# Minibinder replacements against a THAP4-like heme-binding protein

The target is a bacterial THAP4-like heme-binding beta-barrel domain-containing protein.

Target sequence: MGYSPAMSKASFATSMQPGGVHHTLAQMVGTWRGRARTWFEPEVLADESDIRGTIRPALEGRFLIHEYSARLQDKPFSGIALLGYHVDLERFETAWVDSFHTGTSIMFSHGARAQAEDQRDMQLTALGSYAVPGSEPWGWRTEIHQPEQDHLIITYFNLMPGGGAESKAVEFDYRRDAP

Starting binder: DDDDDDDDALLVMAAQLLLAQSFLGDDDDGDSPATKSMVSLMREAIERLSSSSSSSSSRMQTAKNRLREMLREYSQQ

The two are predicted to dock like this:
């Protein structure tokens, strides 16, 4: 019996075409430089320091690897994130390690592609969690926006258990490094 | 009515400071600016959690206890 192969299932090849999620993710590839901002208390800036990072394709563009170094209170920290989009499950997936924010834990996160009009410049969103001793796990949400080809913003939000408020905790505000 | 928002902000601050354990544990010199700054923030958070008019919740008490434990560890540096 017939089916519509052109519109019936997304594939990696289709996802790499303009309008596909992997094509959109690929726009993040490059060398980046900017500011890392940290809030411990909501809306109270605790630190702002330089950050440098690279985002490179891995496995023929199926994934991106983000590697970066920055400082917090003049002490260096660094991180590595694997970023992807699971075509069959239609969701972003990430694995993240960071010497300040995850210590020796690997944070796995996932999130569906947003359907709202305000996601026009959103490259990725995903929700993970972390353990807080004596508490239910807290949520940690990542958003990546690229309003311009040379401007990339990665924002992390802290989510209190039990439906409490979301608050911005970390922001990497990148400008593309000159070649 | 605004007390719930203040309590949430303090709990967020406490959670974020507790994540810094591995960052501070990498410091061989307890006199580093990062360690001193984080210790100062932990003391401030404990003081504000203790002064909150809504300090009766188990979440608030747990946050204070965990921060005190962390400070004890780093005050020996």
């Amino acid at each position: 019996m017939g089916y519509s192969p052109a519109m019936s299932k997304a594939s990696f090849a289709t996802s790499m075409q303009p309008g596909g999620v992997h094509h959109t993710l690929a726009q993040m590839v490059g060398t980046w430089r900017g500011r890392a901002r940290t809030w411990f208390e909501p809306e109270v800036l605790a630190d702002e320091s330089d950050i440098r990072g690279t985002i490179r394709p891995a496995l023929e563009g199926r994934f991106l690897i983000h590697e970066y170094s920055a400082r917090l209170q003049d002490k260096p920290f660094s991180g590595i994130a694997l970023l992807g989009y699971h075509v069959d499950l239609e969701r972003f997936e990430t694995a993240w390690v960071d010497s300040f924010h995850t210590g020796t834990s690997i944070m796995f996160s996932h999130g569906a592609r947003a359907q709202a009009e305000d996601q026009r410049d959103m490259q990725l969103t995903a929700l993970g969690s972390y353990a807080v001793p004596g508490s239910e796990p807290w949520g940690w949400r990542t958003e990546i926006h690229q309003p311009e080809q040379d401007h990339l913003i990665i924002t992390y939000f802290n989510l209190m258990p039990g439906g409490g408020a979301e608050s911005k905790a970390v922001e990497f505000d990148y400008r593309r490094d000159a070649p | 009515d605004d007390d719930d928002d203040d309590d949430d902000a303090l709990l967020v601050m406490a959670a974020q400071l507790l994540l810094a354990q591995s960052f501070l544990g990498d410091d061989d010199d307890g006199d580093s600016p990062a360690t001193k700054s984080m210790v100062s923030l932990m003391r401030e958070a404990i003081e504000r959690l203790s002064s909150s008019s809504s300090s009766s919740s188990s979440r608030m008490q747990t946050a204070k206890n965990r921060l005190r434990e962390m400070l004890r560890e780093y005050s020996q540096q």

All structures and outcomes below are computational predictions of the binding interface, not measurements.

## 1. M13V

Met13, in the binder's first helix, rests against target Phe40 and Glu41. What M13V does to predicted binding is weaken it sharply. The mutant has no reliable pose and is set aside. Valine may be too short to reach Phe40, but without dependable contacts the cause remains open.

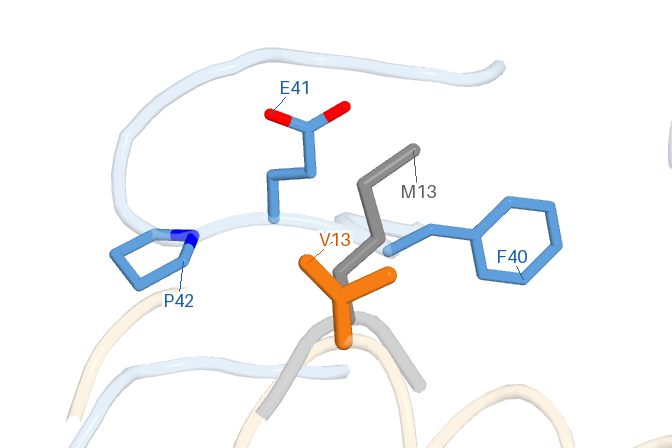
M13V near target Phe40, Glu41 and Pro42, with the old side chain gray, the new one orange and target residues blue. Each close-up shows one of several predicted models, with close polar atoms joined by dashes; only those that persist from model to model count as bonds in the text.

## 2. V12H

Binder Val12 sits against target Pro42 and Trp138. One would expect the V12H mutant to bind about as tightly as the incumbent, which stays. Histidine keeps both partners, reaches target Asn158, Met160, Glu166 and Ser167, and hydrogen-bonds to the Ala165 backbone. The site seems to have spare room, but losses elsewhere, including binder Leu17's contact with target Phe40, may offset the gains.

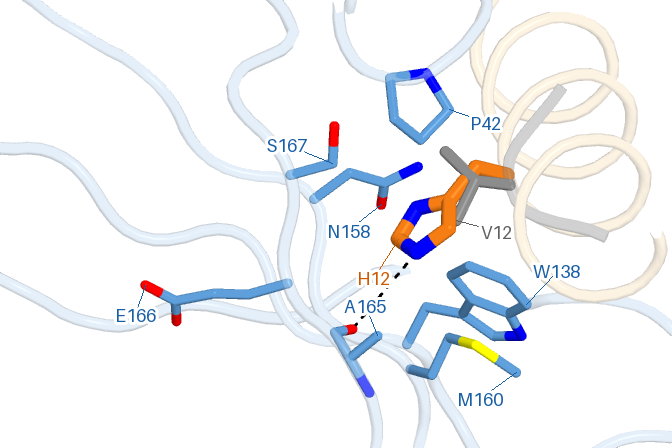
V12H with target Pro42, Trp138, Asn158, Met160 and Ala165 to Ser167.

## 3. L24F/A34N/M38R

Binder Leu24 grazes target Lys75, while in the second helix Ala34 lies against Lys75 and Met38 against Phe40. Checked in silico, L24F/A34N/M38R looks like a major downgrade and is dropped. No credible complex emerges. A charged arginine may suit the Phe40 contact poorly, though any of the replacements could be responsible.

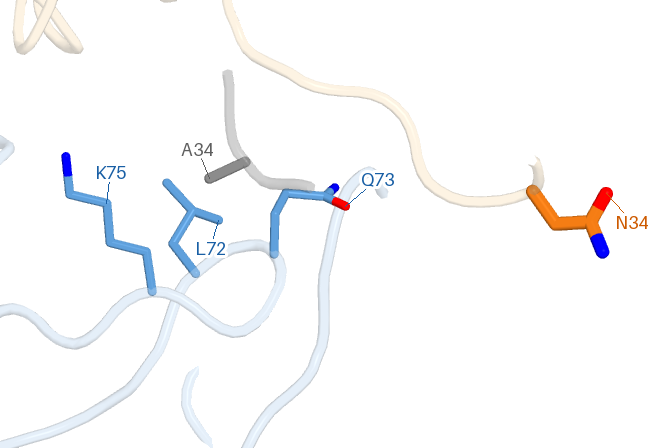
A34N, laid onto the incumbent's pose, near target Leu72, Gln73 and Lys75.

## 4. V12I/Q16G

Binder Val12 contacts target Pro42 and Trp138; binder Gln16 touches target Phe40 and Asn158 and hydrogen-bonds to Tyr130. The predicted effect of V12I/Q16G is much weaker binding, so the incumbent stands. The mutant cannot be placed with confidence. Glycine is the likelier cause, since it removes a hydrogen-bonding side chain and tends to destabilize helices, but it is not tested alone.

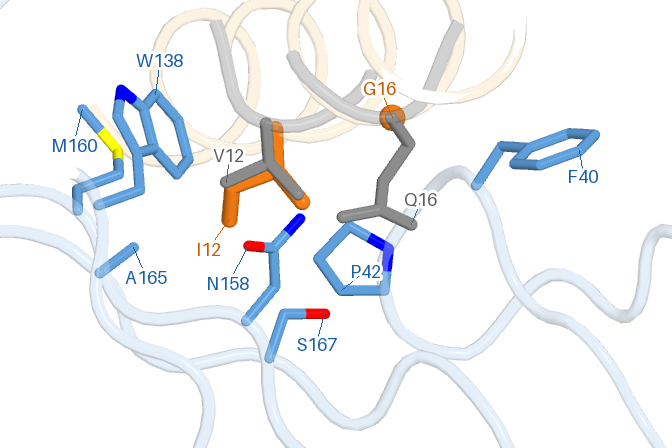
V12I/Q16G near target Phe40, Pro42, Trp138, Asn158 and Met160.

## 5. L11N

Binder Leu11 leans on target Met160. One would expect the L11N mutant to bind far more weakly, and it is discarded. Its pose is uncertain. Polar asparagine probably cannot replace leucine's hydrophobic contact with methionine, and it is also a poorer helix former.

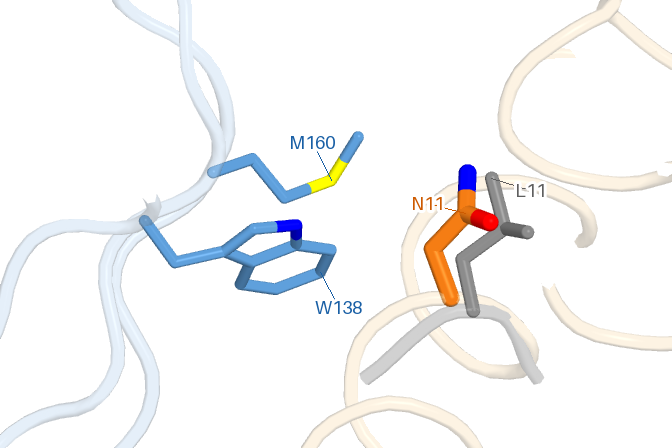
L11N beside target Trp138 and Met160.

## 6. Q16S

Binder Gln16 lies against target Phe40 and Asn158 and hydrogen-bonds to Tyr130. In silico, Q16S looks like a large upgrade, and the mutant becomes the incumbent. Serine still touches Phe40, but trades the Tyr130 bond for hydrogen bonds to the Phe40 backbone and Asn158. A small side chain probably fits this spot better while retaining a polar group, which glycine lacks.

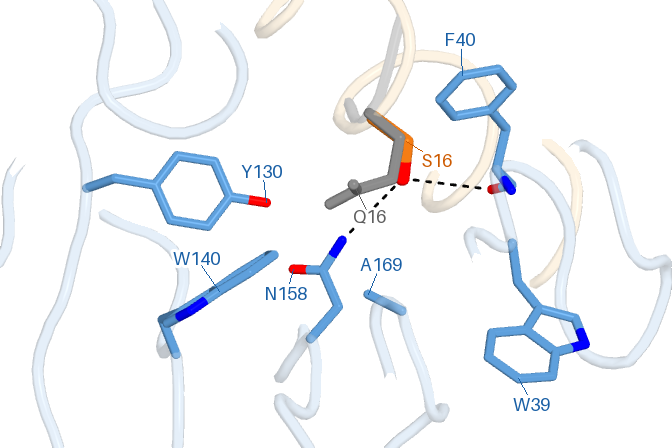
Q16S among target Trp39, Phe40, Tyr130, Trp140 and Asn158.

## 7. E44R

Glu44, in the binder's second helix, lies near the like charge of target Glu41. What E44R does to computed binding is weaken it severely, and it is not kept. The model gives no trustworthy pose. Reversing the charge should relieve repulsion, so the known contacts do not explain this result.

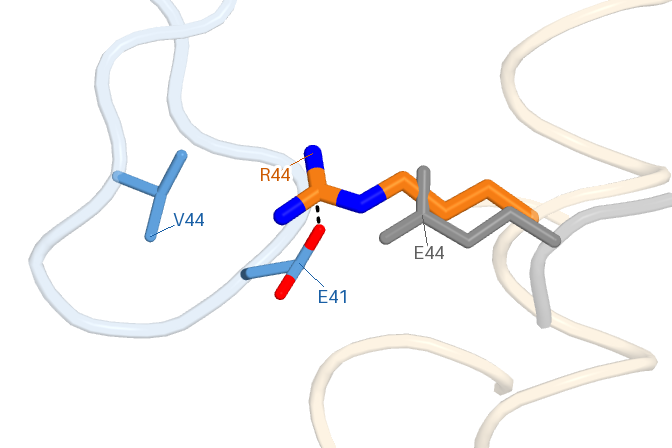
E44R near target Glu41 and Val44.

## 8. V12D

Binder Val12 rests on target Pro42 and Trp138. One would expect the V12D mutant to bind much more weakly than the incumbent, which remains. No dependable pose is found. Since histidine is tolerated, the likely problem is burying a negative charge against these nonpolar rings.

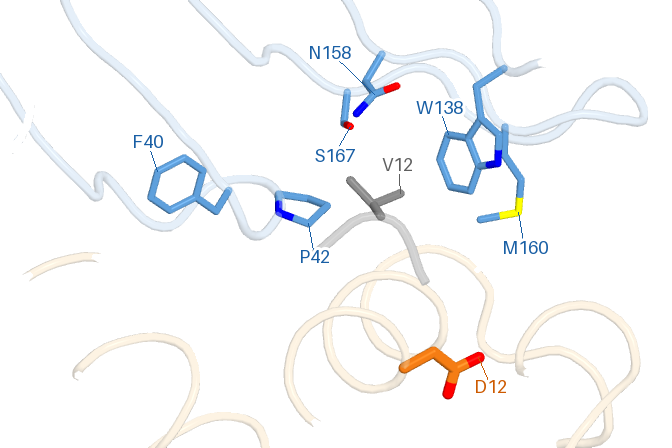
V12D, laid onto the incumbent's pose, near target Pro42, Trp138 and Met160.

## 9. A15Q/M38F

Binder Ala15 touches target Trp138, and binder Met38 touches target Phe40. Checked in silico, A15Q/M38F looks like an upgrade and becomes the incumbent. Gln15 extends across target Tyr130, Val132 and Trp138, while Phe38 meets target Phe40, Gln73 and Phe100. Broader coverage of aromatic surface plausibly outweighs the loss of binder Ser16's bond to target Asn158, but neither replacement can be credited alone.

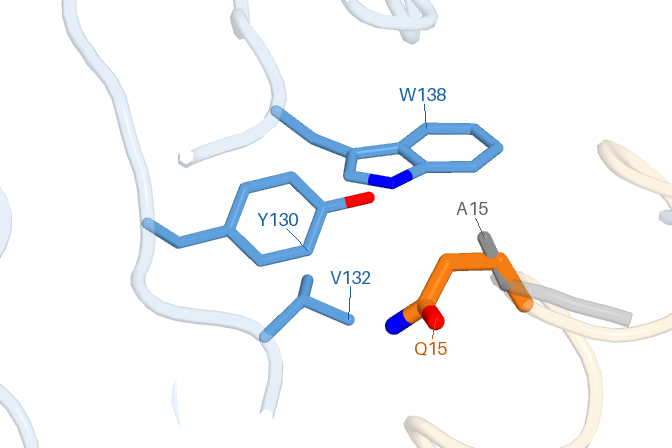
A15Q with target Tyr130, Val132 and Trp138.

## 10. V12I

Binder Val12 still contacts target Pro42 and Trp138. V12I is predicted to leave binding about as it is, and is not adopted. Isoleucine also reaches target Met160, Ala165 and Ser167, but binder Met13 loses target Phe40, perhaps cancelling the gain. This tolerance points further toward glycine as the problem in mutant 4.

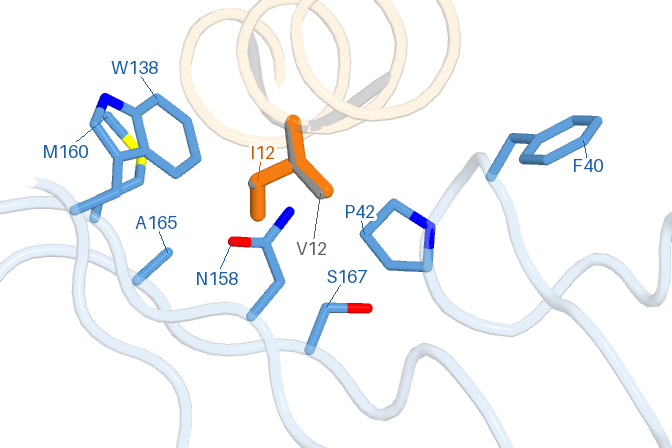
V12I near target Pro42, Trp138, Met160, Ala165 and Ser167.

## 11. L11A/S22Q/R66N

Binder Leu11 contacts target Met160, binder Ser22 brushes target Ser99 and Gly103, and Arg66, in the binder's third helix, rests on target Pro133. One would expect the L11A/S22Q/R66N mutant to bind far more weakly, and it is rejected. Gln22 settles against Gly103 and Asn66 hydrogen-bonds to the Pro133 backbone, but Ala11 hardly reaches Met160. Losing leucine's bulk is a plausible cause, consistent with L11N, though it is not isolated here.

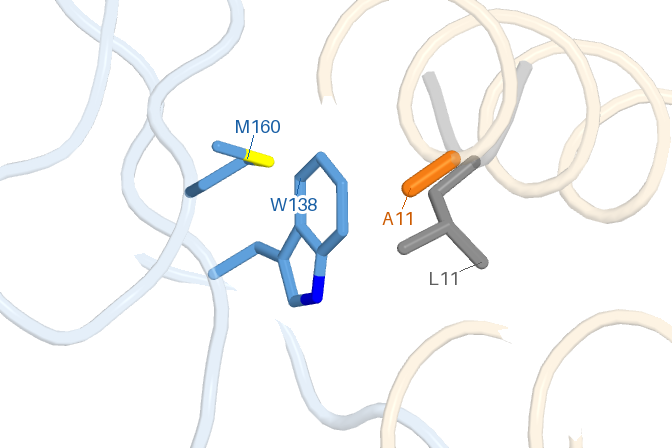
L11A beside target Trp138 and Met160.

## 12. Q15K/F23Y/F38R

Binder Gln15 covers target Tyr130, Val132 and Trp138, and binder Phe38 contacts target Phe40, Gln73 and Phe100. Binder Phe23 nestles among target Leu72, Lys75, Phe77 and Phe100, with a backbone hydrogen bond to Lys75. In silico, Q15K/F23Y/F38R looks like a steep downgrade, leaving the incumbent in place. The pose is unreliable. Each replacement adds charge or polarity against largely nonpolar surface; arginine at 38 recurs from mutant 3, but again shares the blame.

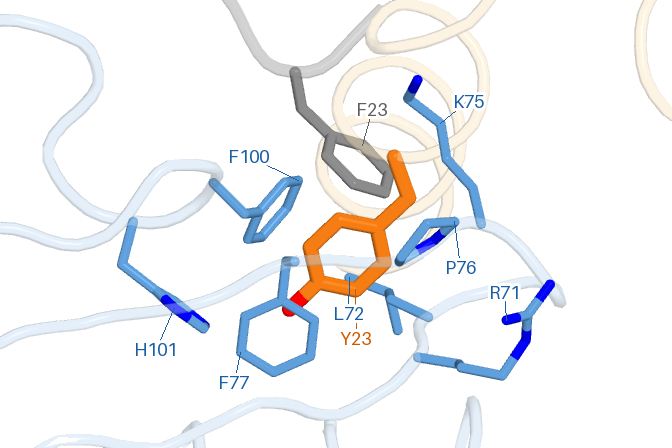
F23Y, laid onto the incumbent's pose, near target Leu72, Lys75, Phe77 and Phe100.

## 13. M13T/L19M/R59E

Binder Met13 contacts target Phe40 and Glu41, binder Leu19 contacts target Phe100 and Tyr130, and binder Arg59 skims target Met160. What M13T/L19M/R59E does to modelled binding is weaken it greatly, so it is not retained. Thr13 keeps only Glu41, Met19 exchanges Phe100 for target Trp140, and Glu59 has no lasting partner. Binder Val12 also loses target Trp138. Disturbed packing on the aromatic residues may matter, but no single replacement is shown to be the cause.

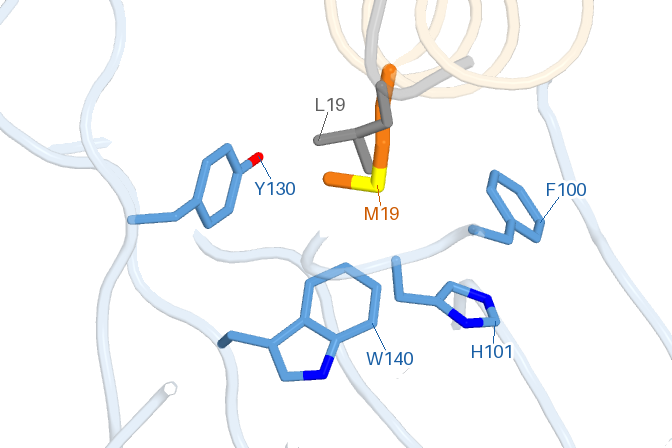
L19M among target Phe100, His101, Tyr130 and Trp140.

## 14. V12I/F38I/E44R

Binder Val12 touches target Pro42 and Trp138, binder Phe38 touches target Phe40, Gln73 and Phe100, and binder Glu44 now has no steady partner. One would expect the V12I/F38I/E44R mutant to bind more tightly, and it becomes the incumbent. Ile12 adds target Met160 and Ala165 to Ser167, Ile38 keeps only Phe40, and Arg44 forms a salt bridge with target Glu41. Binder Ser16 regains its hydrogen bond to target Asn158 but loses that to the Phe40 backbone. As single replacements on earlier incumbents, V12I is neutral and E44R strongly unfavorable, so the gain appears to depend on context.

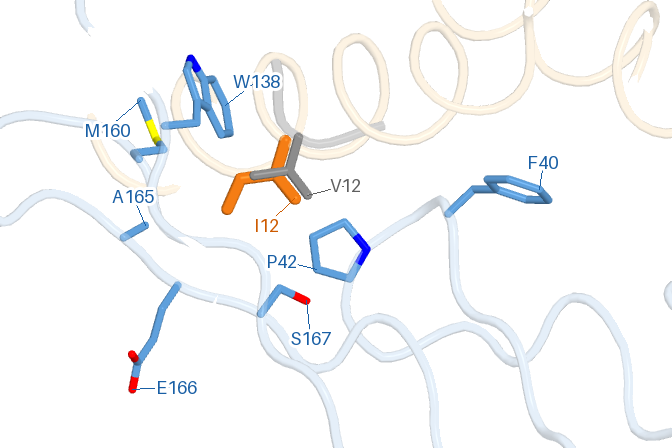
V12I with target Pro42, Trp138, Met160 and Ala165 to Ser167.

## 15. R68E

Arg68, in the binder's third helix, makes no persistent target contact. Checked in silico, R68E looks like a wash and is not carried forward. Glutamate finds no partner either, which probably explains why the charge reversal matters little.

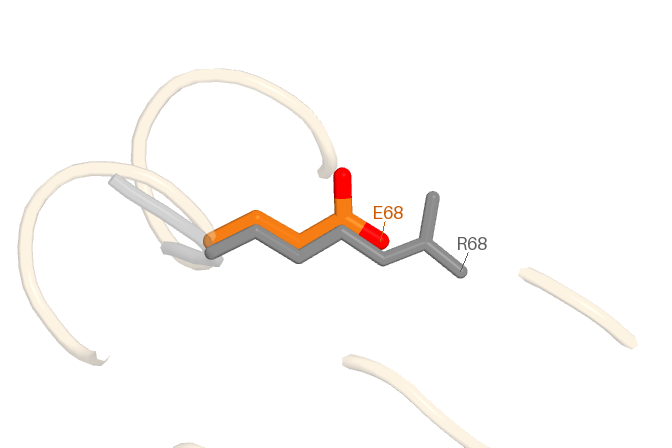
R68E, with no target residue close enough to be drawn.

## 16. M13T/V39I

Binder Met13 lies against target Phe40 and Glu41, while binder Val39 has no regular target contact. M13T/V39I is predicted to leave binding essentially unchanged, and the incumbent stays. Thr13 touches only Glu41, and Ile39 remains off the interface. Met13's contact with Phe40 thus seems dispensable here. Since threonine resembles valine in shape, shortening alone does not explain the M13V result.

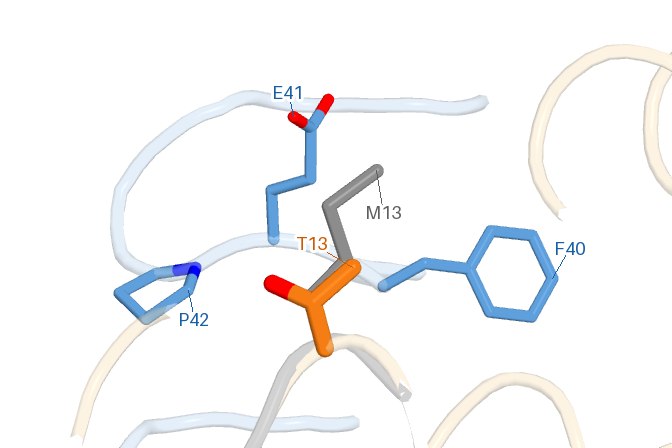
M13T near target Phe40, Glu41 and Pro42.

## Best design and what the target favors

The best design is mutant 14, which carries V12I/A15Q/Q16S/M38I/E44R relative to the start. It has a confidently modelled interface and is predicted to bind far better than the starting binder.

Final binder: DDDDDDDDALLIMAQSLLLAQSFLGDDDDGDSPATKSIVSLMRRAIERLSSSSSSSSSRMQTAKNRLREMLREYSQQ

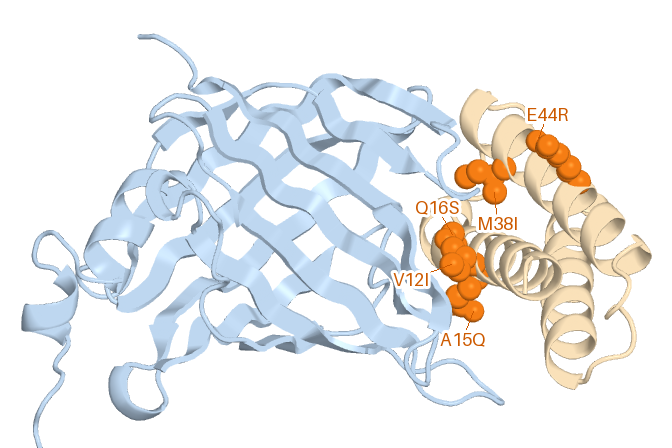
The final complex, with the target pale blue, the binder pale orange and side chains that differ from the start as orange spheres.

The predictions favor an interface carried mainly by the binder's first helix. The clearest preference is at position 16, for a small hydrogen-bonding serine beside target Phe40 and Asn158. Position 11 favors a sizeable hydrophobic residue against target Met160, and position 12 an uncharged one against target Pro42 and Trp138. The best design also lays Gln15 across target Tyr130 and Trp138, and keeps Leu19 on target Tyr130 and Trp140 and Phe23 among target Leu72, Phe77 and Phe100, although these positions are never varied alone.

In the second helix, the predictions favor a hydrophobic residue at 38 against target Phe40. Arg44 can join binder Arg48 in pairing with target Glu41, but is favored only alongside other replacements.

The replacements to avoid are aspartate at 12, asparagine at 11 and, for unclear reasons, valine at 13. Evidence from combined replacements also argues, less firmly, against alanine at 11, glycine at 16 and arginine at 38. Added contacts alone do not ensure tighter predicted binding.